The target is an acyl-CoA thioesterase from Gammaproteobacteria; the sequence may be one domain of it.
Target sequence: MAEMTDYAAVFVHRFPMAVRWGDMDAYGHVNNVNFLRYFESGRVAYAQEAYDHPVGANGENVILADTQCSFKRQLHYPGDITILSRTSRVGRTSMTMEQIIVQGDGALVATSRSVMVWFDFRSQRPVPVPDSLKSRLRRYEAALPEGL
Starting binder, a minibinder: SFEDFEEQLAAQLEVARAARRRMRRTGSPRAEVPFVVRRRSGRRRRAYAGRATFEDDGEGRLRFRFVLEDVLDEDDEDDRRRLREVARALQ

Co-folded model of the target and the binder:
Amino acid sequence: MAEMTDYAAVFVHRFPMAVRWGDMDAYGHVNNVNFLRYFESGRVAYAQEAYDHPVGANGENVILADTQCSFKRQLHYPGDITILSRTSRVGRTSMTMEQIIVQGDGALVATSRSVMVWFDFRSQRPVPVPDSLKSRLRRYEAALPEGL
Amino acid sequence: SFEDFEEQLAAQLEVARAARRRMRRTGSPRAEVPFVVRRRSGRRRRAYAGRATFEDDGEGRLRFRFVLEDVLDEDDEDDRRRLREVARALQ
């Protein structure tokens, strides 16, 4: 299995958090659906830091168009996890975000791949990823996103 | 400025729960749930339409996929018409 240091070579952004008692189901494990909450927490924190770019003032928004998650290990309360996030690809109107969740011992708990689309709700069309965001990602990521 | 992530998370959670319940109810290693989920985003009401899948791959790995096919403005007449069409197709 990959070690935490192996993940550090690719993932710059790390969001530590604790598993909450209320996240567990009747069997004493974190319900897999709640992993989506963990991924979102990491995604928001990552976007605030790495993108540092508000959604366009004219109603442009990022749509999470396609999300795939794989759940590798059960989690229990109490426990500490870290969500690791990066942008792995930038297309003309889209970005791909890769995320993983690891436990304190470095064990891989879950993975996620999300395609985000820059979208203008007024025109109902995708719009190009801003050049300023592309420049920022080139400086931010340890591994250059594909397409940059 | 990331409010759309929160609304999309809410849609993801709702449909993921529905797909998981179907998977357990049927005993199938896979459940696919087409969906229309309505959410308020600020002053606007939006509908998210698409498909979600929960799957056990037989090797102890559980997977979830959420694919958004339409985002519709419920205050727009054309989008309301399209929403009715999508909802009917889910019957």
Nothing here was measured in a laboratory: the structures and the effects on binding are all computational predictions.

Q: On the binder's first helix, Gln8 rests against the target's Ile63 and Leu64 and hydrogen-bonds to the backbone of Leu64. Arg17, further along, lies against Val33, close to the like-charged Arg37. The replacements are p.Gln8Glu and p.Arg17Ser. Should this candidate be considered a predicted downgrade from the starting design, the current lead?
A: Yes, a large downgrade is predicted, and the lead is unchanged. The model no longer settles on a reliable placement, so there are no new contacts to read. Glu8 would bring a negative charge beside nonpolar side chains, which may hurt, but the pair was tested together.

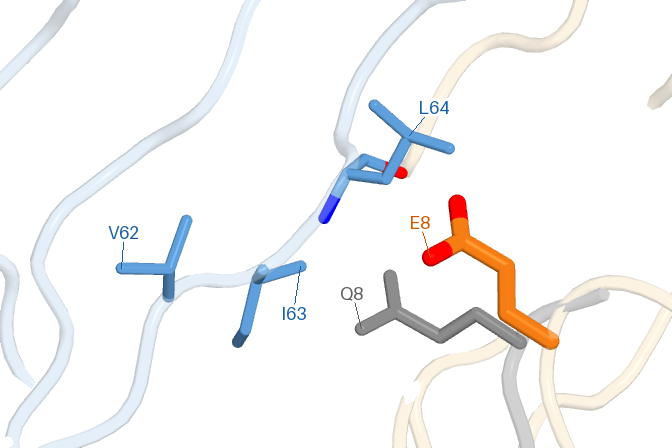
Close-up of p.Gln8Glu laid onto the earlier design's pose, old side chain gray, new one orange, and the target's Val62, Ile63 and Leu64 blue. Each close-up shows one of several predicted models, with close polar atoms joined by dashes; some don't hold up in repeat predictions, and the text doesn't count them.

Q: Gln12, on the first helix, makes only slight contact with the target's Leu36, Leu64 and Thr67. Phe66, on the third strand, pairs backbone to backbone with Thr67. Would p.Gln12Tyr with p.Phe66Leu be a step backward in predicted binding?
A: Yes, binding is predicted to worsen greatly, and neither replacement is kept. Again no trustworthy pose emerges. Leu66 could still offer its backbone, so the loss of an aromatic ring may matter, though Tyr12 could equally be to blame.

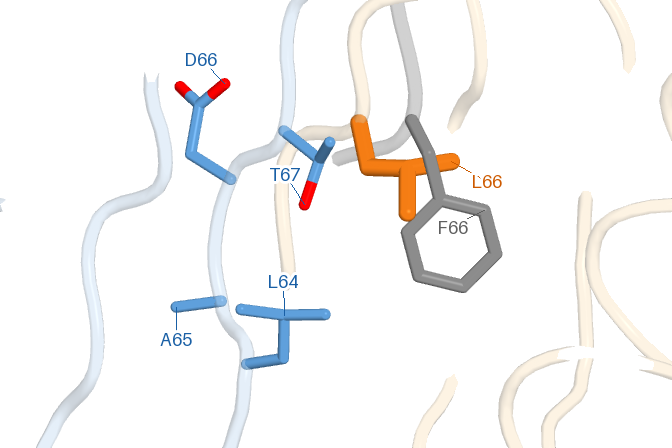
Close-up of p.Phe66Leu laid onto the earlier design's pose, with the target's Leu64, Ala65, Asp66 and Thr67.

Q: Phe66 is tried again, now as p.Phe66Tyr, together with p.Leu68Phe. In the lead, Phe66 has its backbone pairing with Thr67, while Leu68, on the same strand, pairs with the backbone of Ala65 and rests on that residue. Is predicted binding lower or higher in this candidate?
A: Lower, by a plain margin, so the lead stands. The pose shifts: Tyr66 now pairs with Ala65 instead of Thr67 and touches Leu64, while Phe68 lies against Ile63 and loses its own backbone pairing. The larger ring at 68 may have helped displace the strand, but this pair cannot separate the two effects.

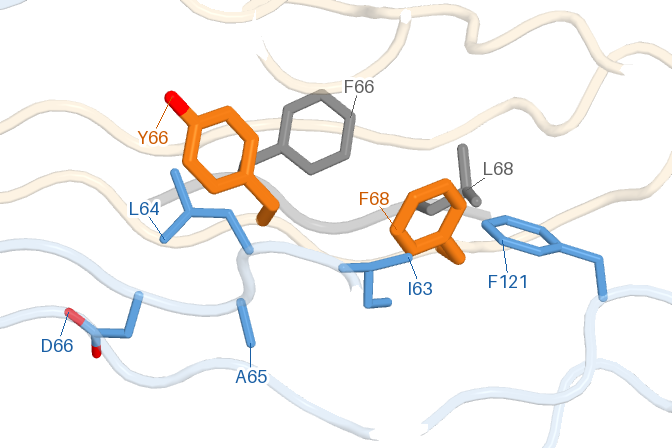
Close-up of p.Phe66Tyr and p.Leu68Phe, the old binder laid onto the new pose, with the target's Ile63, Leu64, Ala65, Asp66 and Phe121.

Q: The next candidate carries p.Gln8Ala and p.Arg17Ser. In the lead, Gln8 touches Ile63 and Leu64 and hydrogen-bonds to Leu64's backbone; Arg17 touches Val33 near Arg37. Is this candidate predicted to bind the target more tightly than the lead?
A: No; predicted binding is far weaker, and the lead is retained. The model gives no dependable pose. Ala8 has no polar group with which to replace the glutamine's hydrogen bond, a likely handicap, but Ser17 is present here too and its share is unknown.

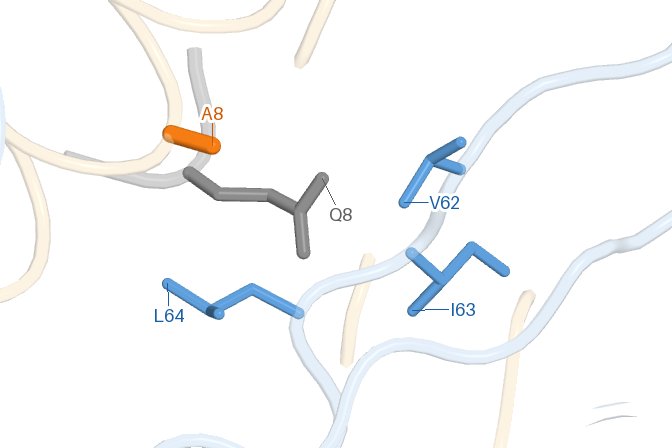
Close-up of p.Gln8Ala laid onto the earlier design's pose, with the target's Val62, Ile63 and Leu64.

Q: Leu9, on the first helix, rests on the target's Leu36, Arg37 and Glu40. Phe64, on the third strand, covers Leu36 and Phe71 while its backbone pairs with Cys69. Do p.Leu9Met and p.Phe64Arg do anything to predicted binding?
A: Yes, they are predicted to weaken it severely, and both are dropped. No confident arrangement remains to inspect. Arg64 would put a positive charge where an aromatic ring met nonpolar neighbours, a plausible cause, although Met9 is not cleared.

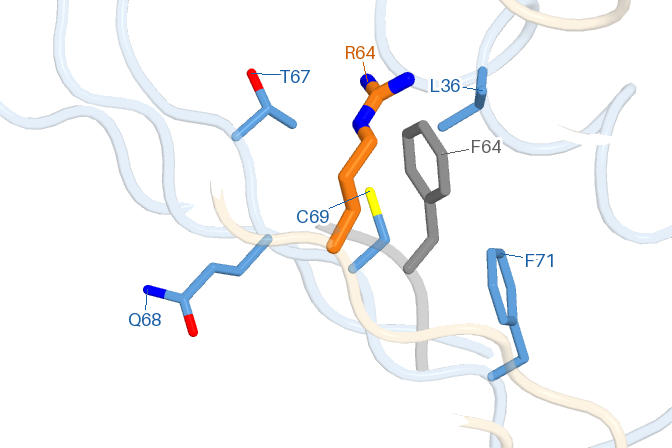
Close-up of p.Phe64Arg laid onto the earlier design's pose, with the target's Leu36, Thr67, Gln68, Cys69 and Phe71.

Q: Leu9, in contact with Leu36, Arg37 and Glu40, is now changed by p.Leu9Phe. Alongside it comes p.Val67Leu, on the third strand, where Val67 only grazes Ala65 and Asp66. Should this candidate be considered a predicted downgrade?
A: Yes, a plain one, and the lead does not move. Phe9 keeps Glu40 but trades Leu36 and Arg37 for Arg43, Val44 and Leu64; Leu67 has no steady contact. Elsewhere, Asp4 loses its hydrogen bond to Asn61. The bulkier ring may disturb the helix's fit, though the pair leaves this unproven.

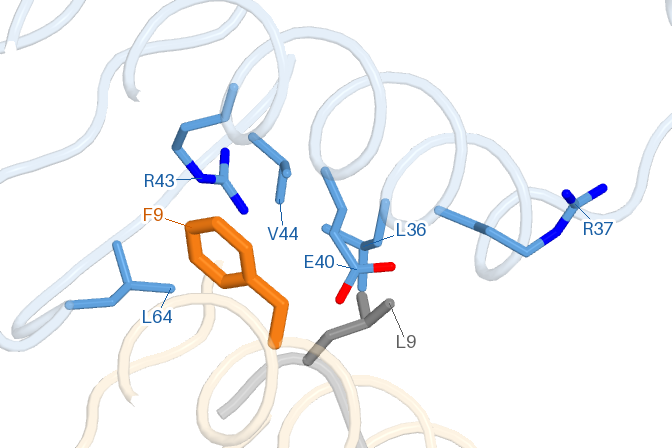
Close-up of p.Leu9Phe with the target's Leu36, Arg37, Glu40, Arg43, Val44 and Leu64.

Q: Gln12, with its slight contacts to Leu36, Leu64 and Thr67, becomes leucine, and Arg63, on the third strand against the target's Ser70, becomes glutamate. Would p.Gln12Leu with p.Arg63Glu be a step backward in predicted binding?
A: No, a plain step forward is predicted. Both replacements are carried into the current lead. Leu12 now rests firmly on Leu36, and Glu63 stays against Ser70 while adding a hydrogen bond to it. Nonpolar contact at 12 and a polar partner at 63 probably both suit their surroundings, but their shares are not separated.

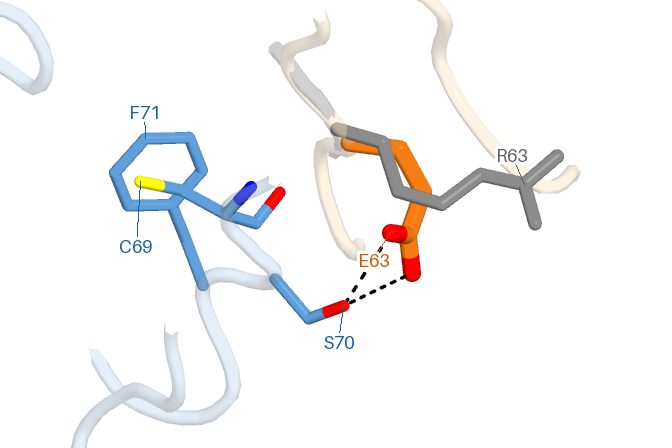
Close-up of p.Arg63Glu with the target's Cys69, Ser70 and Phe71.

Q: Two third-strand neighbours of Glu63 come next. Leu62 touches Asn32 and Phe71 and pairs with Phe71's backbone; Phe64 covers Leu36 and Phe71 and pairs with Cys69. With p.Leu62Lys and p.Phe64Tyr, is predicted binding lower or higher?
A: Lower, plainly, so the lead keeps Leu62 and Phe64. Both backbone pairings survive, but Lys62 no longer touches Asn32, and Tyr64 meets Asn32 and Phe71 rather than Leu36. A charged lysine and a more polar ring may suit this largely nonpolar patch less well; the blame cannot be divided.

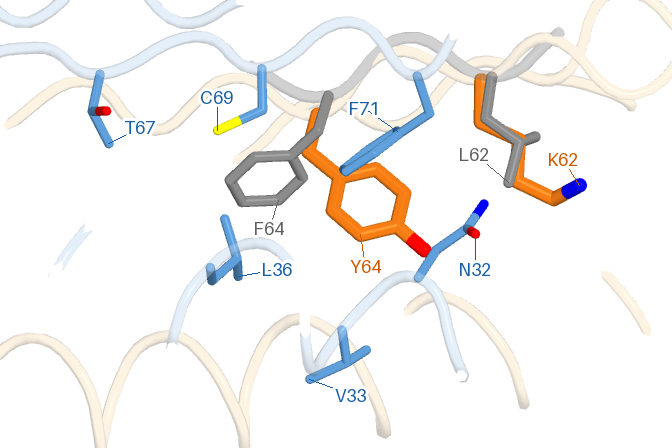
Close-up of p.Phe64Tyr and p.Leu62Lys with the target's Asn32, Val33, Leu36, Thr67, Cys69 and Phe71.

Q: Phe2, near the start of the first helix, lies against the target's Val55 in the current lead. Phe64 still covers Leu36 and Phe71 and pairs with Cys69. Is the candidate with p.Phe2Tyr and p.Phe64Leu predicted to bind more tightly?
A: No; binding is predicted to be plainly weaker, and the lead holds. Tyr2 moves to Ala47. Leu64 keeps all the earlier partners and also touches Cys69, yet Leu12 loses Leu36 and Phe54 loses Phe71. Losing the aromatic ring at 64 may loosen the surrounding packing, but Tyr2 may contribute.

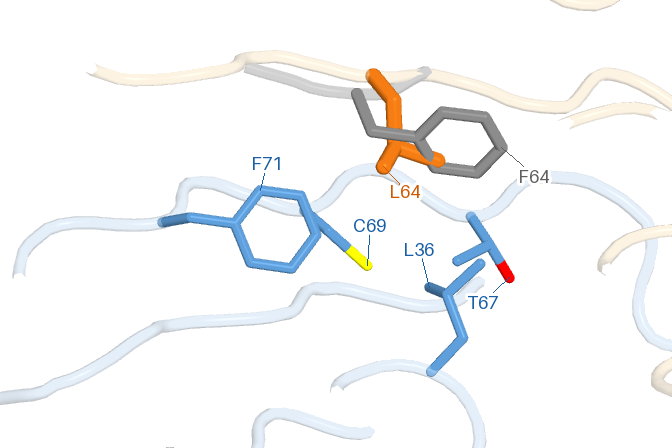
Close-up of p.Phe64Leu with the target's Leu36, Thr67, Cys69 and Phe71.

Q: In the lead, Leu9 rests on Glu40, while Glu63 touches and hydrogen-bonds to Ser70. Do p.Leu9Tyr and p.Glu63Asp do anything to predicted binding?
A: Yes, they are predicted to weaken it greatly; neither is kept. Tyr9 actually touches more of the target, reaching Leu36 and Arg37 as well as Glu40. Asp63 stays against Ser70 but hydrogen-bonds to the backbone of Phe71 instead, and Leu62 loses its pairing there. Aspartate's shorter side chain may fit less well, though the contacts do not explain so large a drop.

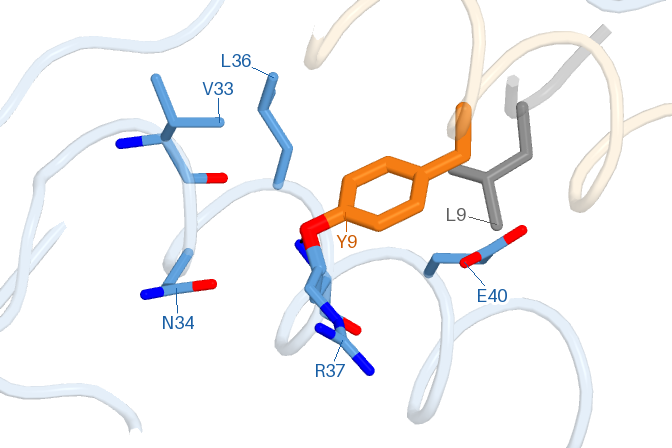
Close-up of p.Leu9Tyr with the target's Val33, Asn34, Leu36, Arg37 and Glu40.

Q: Arg20, on the first helix, makes only slight contact with Asn32. Phe66 touches Thr67 and pairs with its backbone. Should the candidate with p.Arg20Gln and p.Phe66Tyr be considered a predicted downgrade?
A: No, a plain upgrade, and both replacements join the current lead. Gln20 hydrogen-bonds to Asn31 and rests on Val33, while Tyr66 keeps the same contacts as Phe66. The new polar contact at 20 is a likely benefit; whether Tyr66 helps or is merely tolerated stays open.

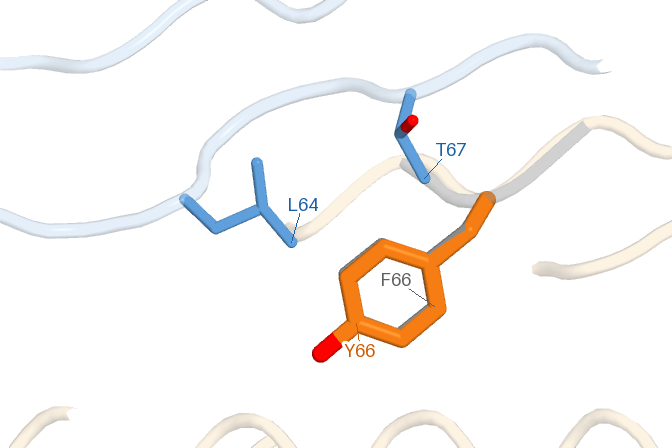
Close-up of p.Phe66Tyr with the target's Leu64 and Thr67.

Q: Phe5, on the first helix, lies against the target's Val55 and Met116, and Gln8 hydrogen-bonds to the backbone of Val62 and Leu64. Would p.Phe5Gln with p.Gln8Met be a step backward in predicted binding?
A: No, more like standing still: the prediction is about the same, and the lead is left as it was. Gln5 hydrogen-bonds to Asn61 and to Val62's backbone, while Met8 rests on Ile63. Polar and nonpolar roles have roughly changed places, which may be why gains and losses balance.

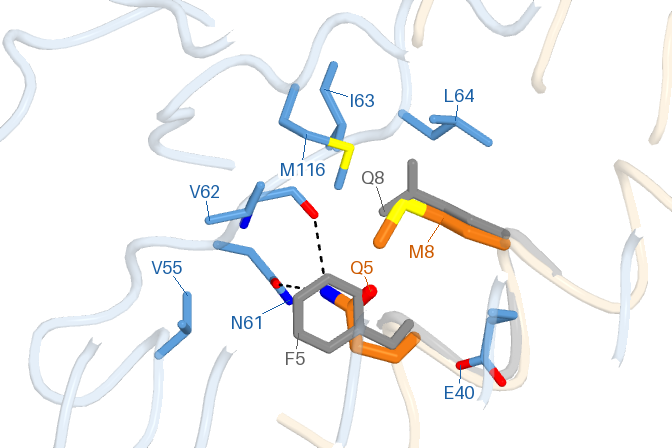
Close-up of p.Phe5Gln and p.Gln8Met with the target's Glu40, Val55, Asn61, Val62, Ile63, Leu64 and Met116.

Q: Tyr66 touches Thr67 and pairs with its backbone; Val71, at the far end of the same strand, rests on Ile63 and Phe121. With p.Tyr66Lys and p.Val71Tyr, is predicted binding lower or higher?
A: Lower, by a large margin, so both replacements are discarded. Lys66 keeps its Thr67 contacts and adds a hydrogen bond to Leu64's backbone, but Tyr71 gives up Ile63 and Phe121 for Phe119. Loss of the ring at 66 or of Val71's nonpolar contacts could each contribute; the contacts do not settle which.

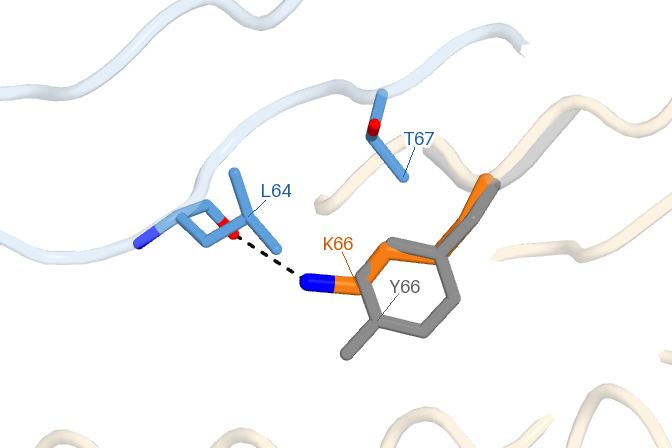
Close-up of p.Tyr66Lys with the target's Leu64 and Thr67.

Q: Phe64, over Leu36 and Phe71 and paired with Cys69, is again exchanged for leucine, this time with p.Val67Arg, where Val67 only skims Ala65 and Asp66. Is the candidate with p.Phe64Leu and p.Val67Arg predicted to bind more tightly?
A: No; it is predicted to be plainly weaker, and the lead remains. Arg67 forms a salt bridge with Asp66, as opposite charges allow, and Leu64 keeps its predecessor's partners. However, Arg24 loses its salt bridge with Asp25, and Gln8 its hydrogen bond to Val62's backbone. Those losses may outweigh the gain.

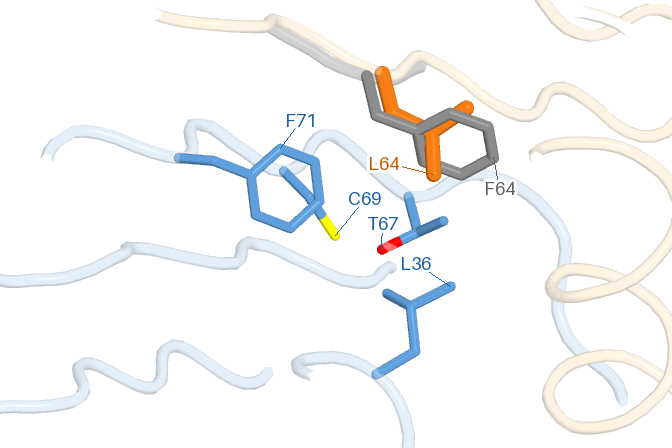
Close-up of p.Phe64Leu with the target's Leu36, Thr67, Cys69 and Phe71.

Q: Phe5, against Val55 and Met116, is replaced while Gln8 stays, and Ala52, on the second strand with no steady target contact, becomes valine. Do p.Phe5Gln and p.Ala52Val do anything to predicted binding?
A: Yes, they are predicted to weaken it plainly, and the lead stays put. Gln5 now only brushes Glu40 and Val44, without the hydrogen bonds it made beside Met8, and Val52 still touches nothing steadily. Lost nonpolar contact at 5 is the likelier reason, not a proven one.

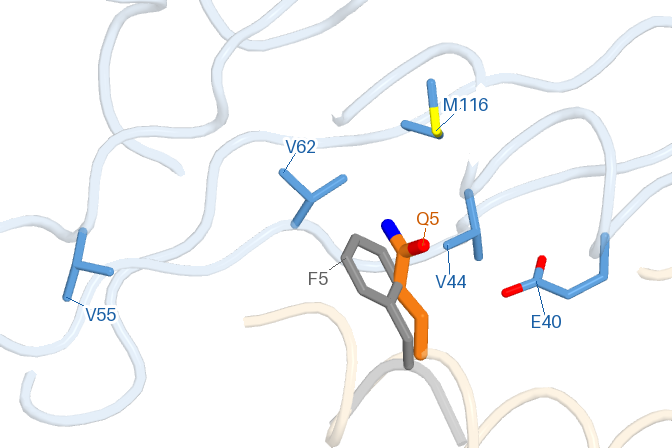
Close-up of p.Phe5Gln with the target's Glu40, Val44, Val55, Val62 and Met116.

Q: Now p.Phe5Gln is joined with p.Phe64Leu. Phe5 rests on Val55 and Met116; Phe64 covers Leu36 and Phe71 and pairs with Cys69. Should this candidate be considered a predicted downgrade?
A: Yes, a large one, and the lead keeps both phenylalanines. Gln5 has only faint contact with Glu40, Val44 and Asn61, while Leu64 preserves its partners. Gln20 loses Asn31, and Arg24 loses Asp25 and Tyr27. Giving up two aromatic side chains together may weaken the nonpolar contact too far.

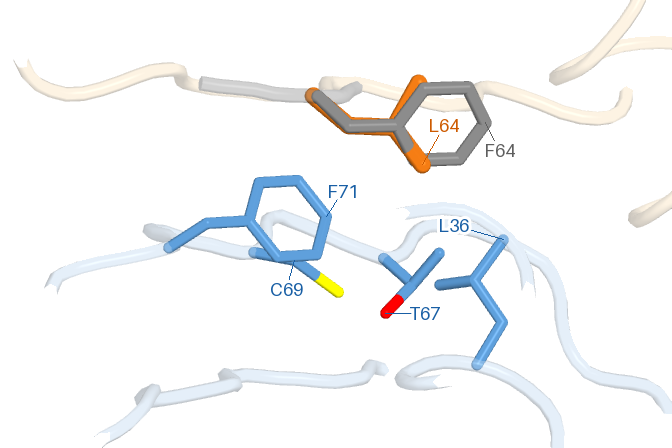
Close-up of p.Phe64Leu with the target's Leu36, Thr67, Cys69 and Phe71.

Q: Arg46, on the second strand, lies against Phe121. Arg65, on the third, forms a salt bridge with Asp66 and rests on Gln68. Would p.Arg46Ile with p.Arg65Lys be a step backward in predicted binding?
A: Yes, binding is predicted to worsen plainly, and neither replacement is adopted. Ile46 still touches Phe121, and Lys65 still touches Gln68 but loses the salt bridge. That loss may explain part of the result, even though lysine keeps the positive charge; Ile46's effect is not isolated.

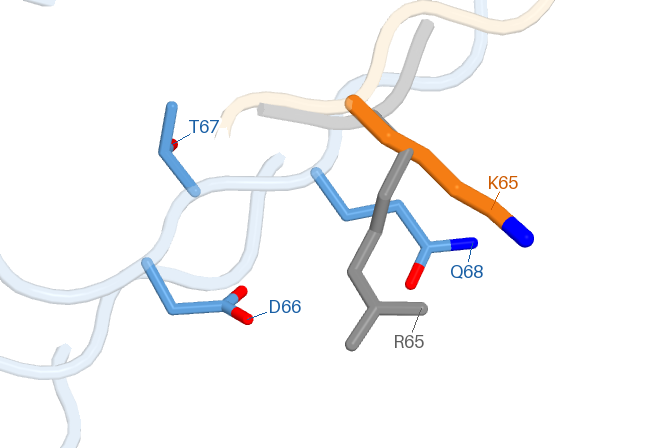
Close-up of p.Arg65Lys with the target's Asp66, Thr67 and Gln68.

The best design overall is therefore the lead carrying p.Gln12Leu, p.Arg63Glu, p.Arg20Gln and p.Phe66Tyr, predicted to bind far better than the starting design.
Final binder sequence: SFEDFEEQLAALLEVARAAQRRMRRTGSPRAEVPFVVRRRSGRRRRAYAGRATFEDDGEGRLEFRYVLEDVLDEDDEDDRRRLREVARALQ

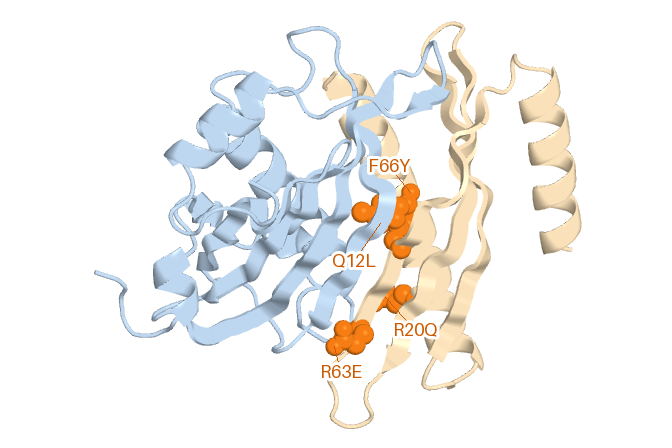
The whole final complex, target pale blue and binder pale orange, with the side chains that differ from the start as orange spheres.

Q: What do the predictions favor in a binder for this target?
A: They favor a first helix with nonpolar side chains facing the target: Leu12 and Leu13 over Leu36, Ala16 near Val33, and Phe5 against Val55 and Met116. Glutamine at 5 held level only alongside Met8. At 9, leucine is the safest choice, since methionine, phenylalanine and tyrosine all appeared in weaker candidates, though never alone. Position 8 favors glutamine, which can hydrogen-bond to the target's backbone; methionine was tolerated with Gln5, while glutamate and alanine accompanied large losses. Gln20 suits Asn31, and Arg24 suits Asp25.

On the third strand, the predictions favor keeping the backbone pairing with the target's exposed strand, with leucine at 62 and phenylalanine at 64, near Phe71. Every replacement tried at 64 came in a weaker candidate, even when leucine kept the contacts. Glutamate at 63 suits Ser70, arginine at 65 suits Asp66, and an aromatic residue at 66 looks preferable to leucine or lysine. Leu68 and Val71 are best left nonpolar and no larger.

What to avoid is charge in the nonpolar patch around Leu36 and Phe71, and extra bulk that may shift the strand. Because replacements came in pairs, these remain leanings rather than rules for single positions.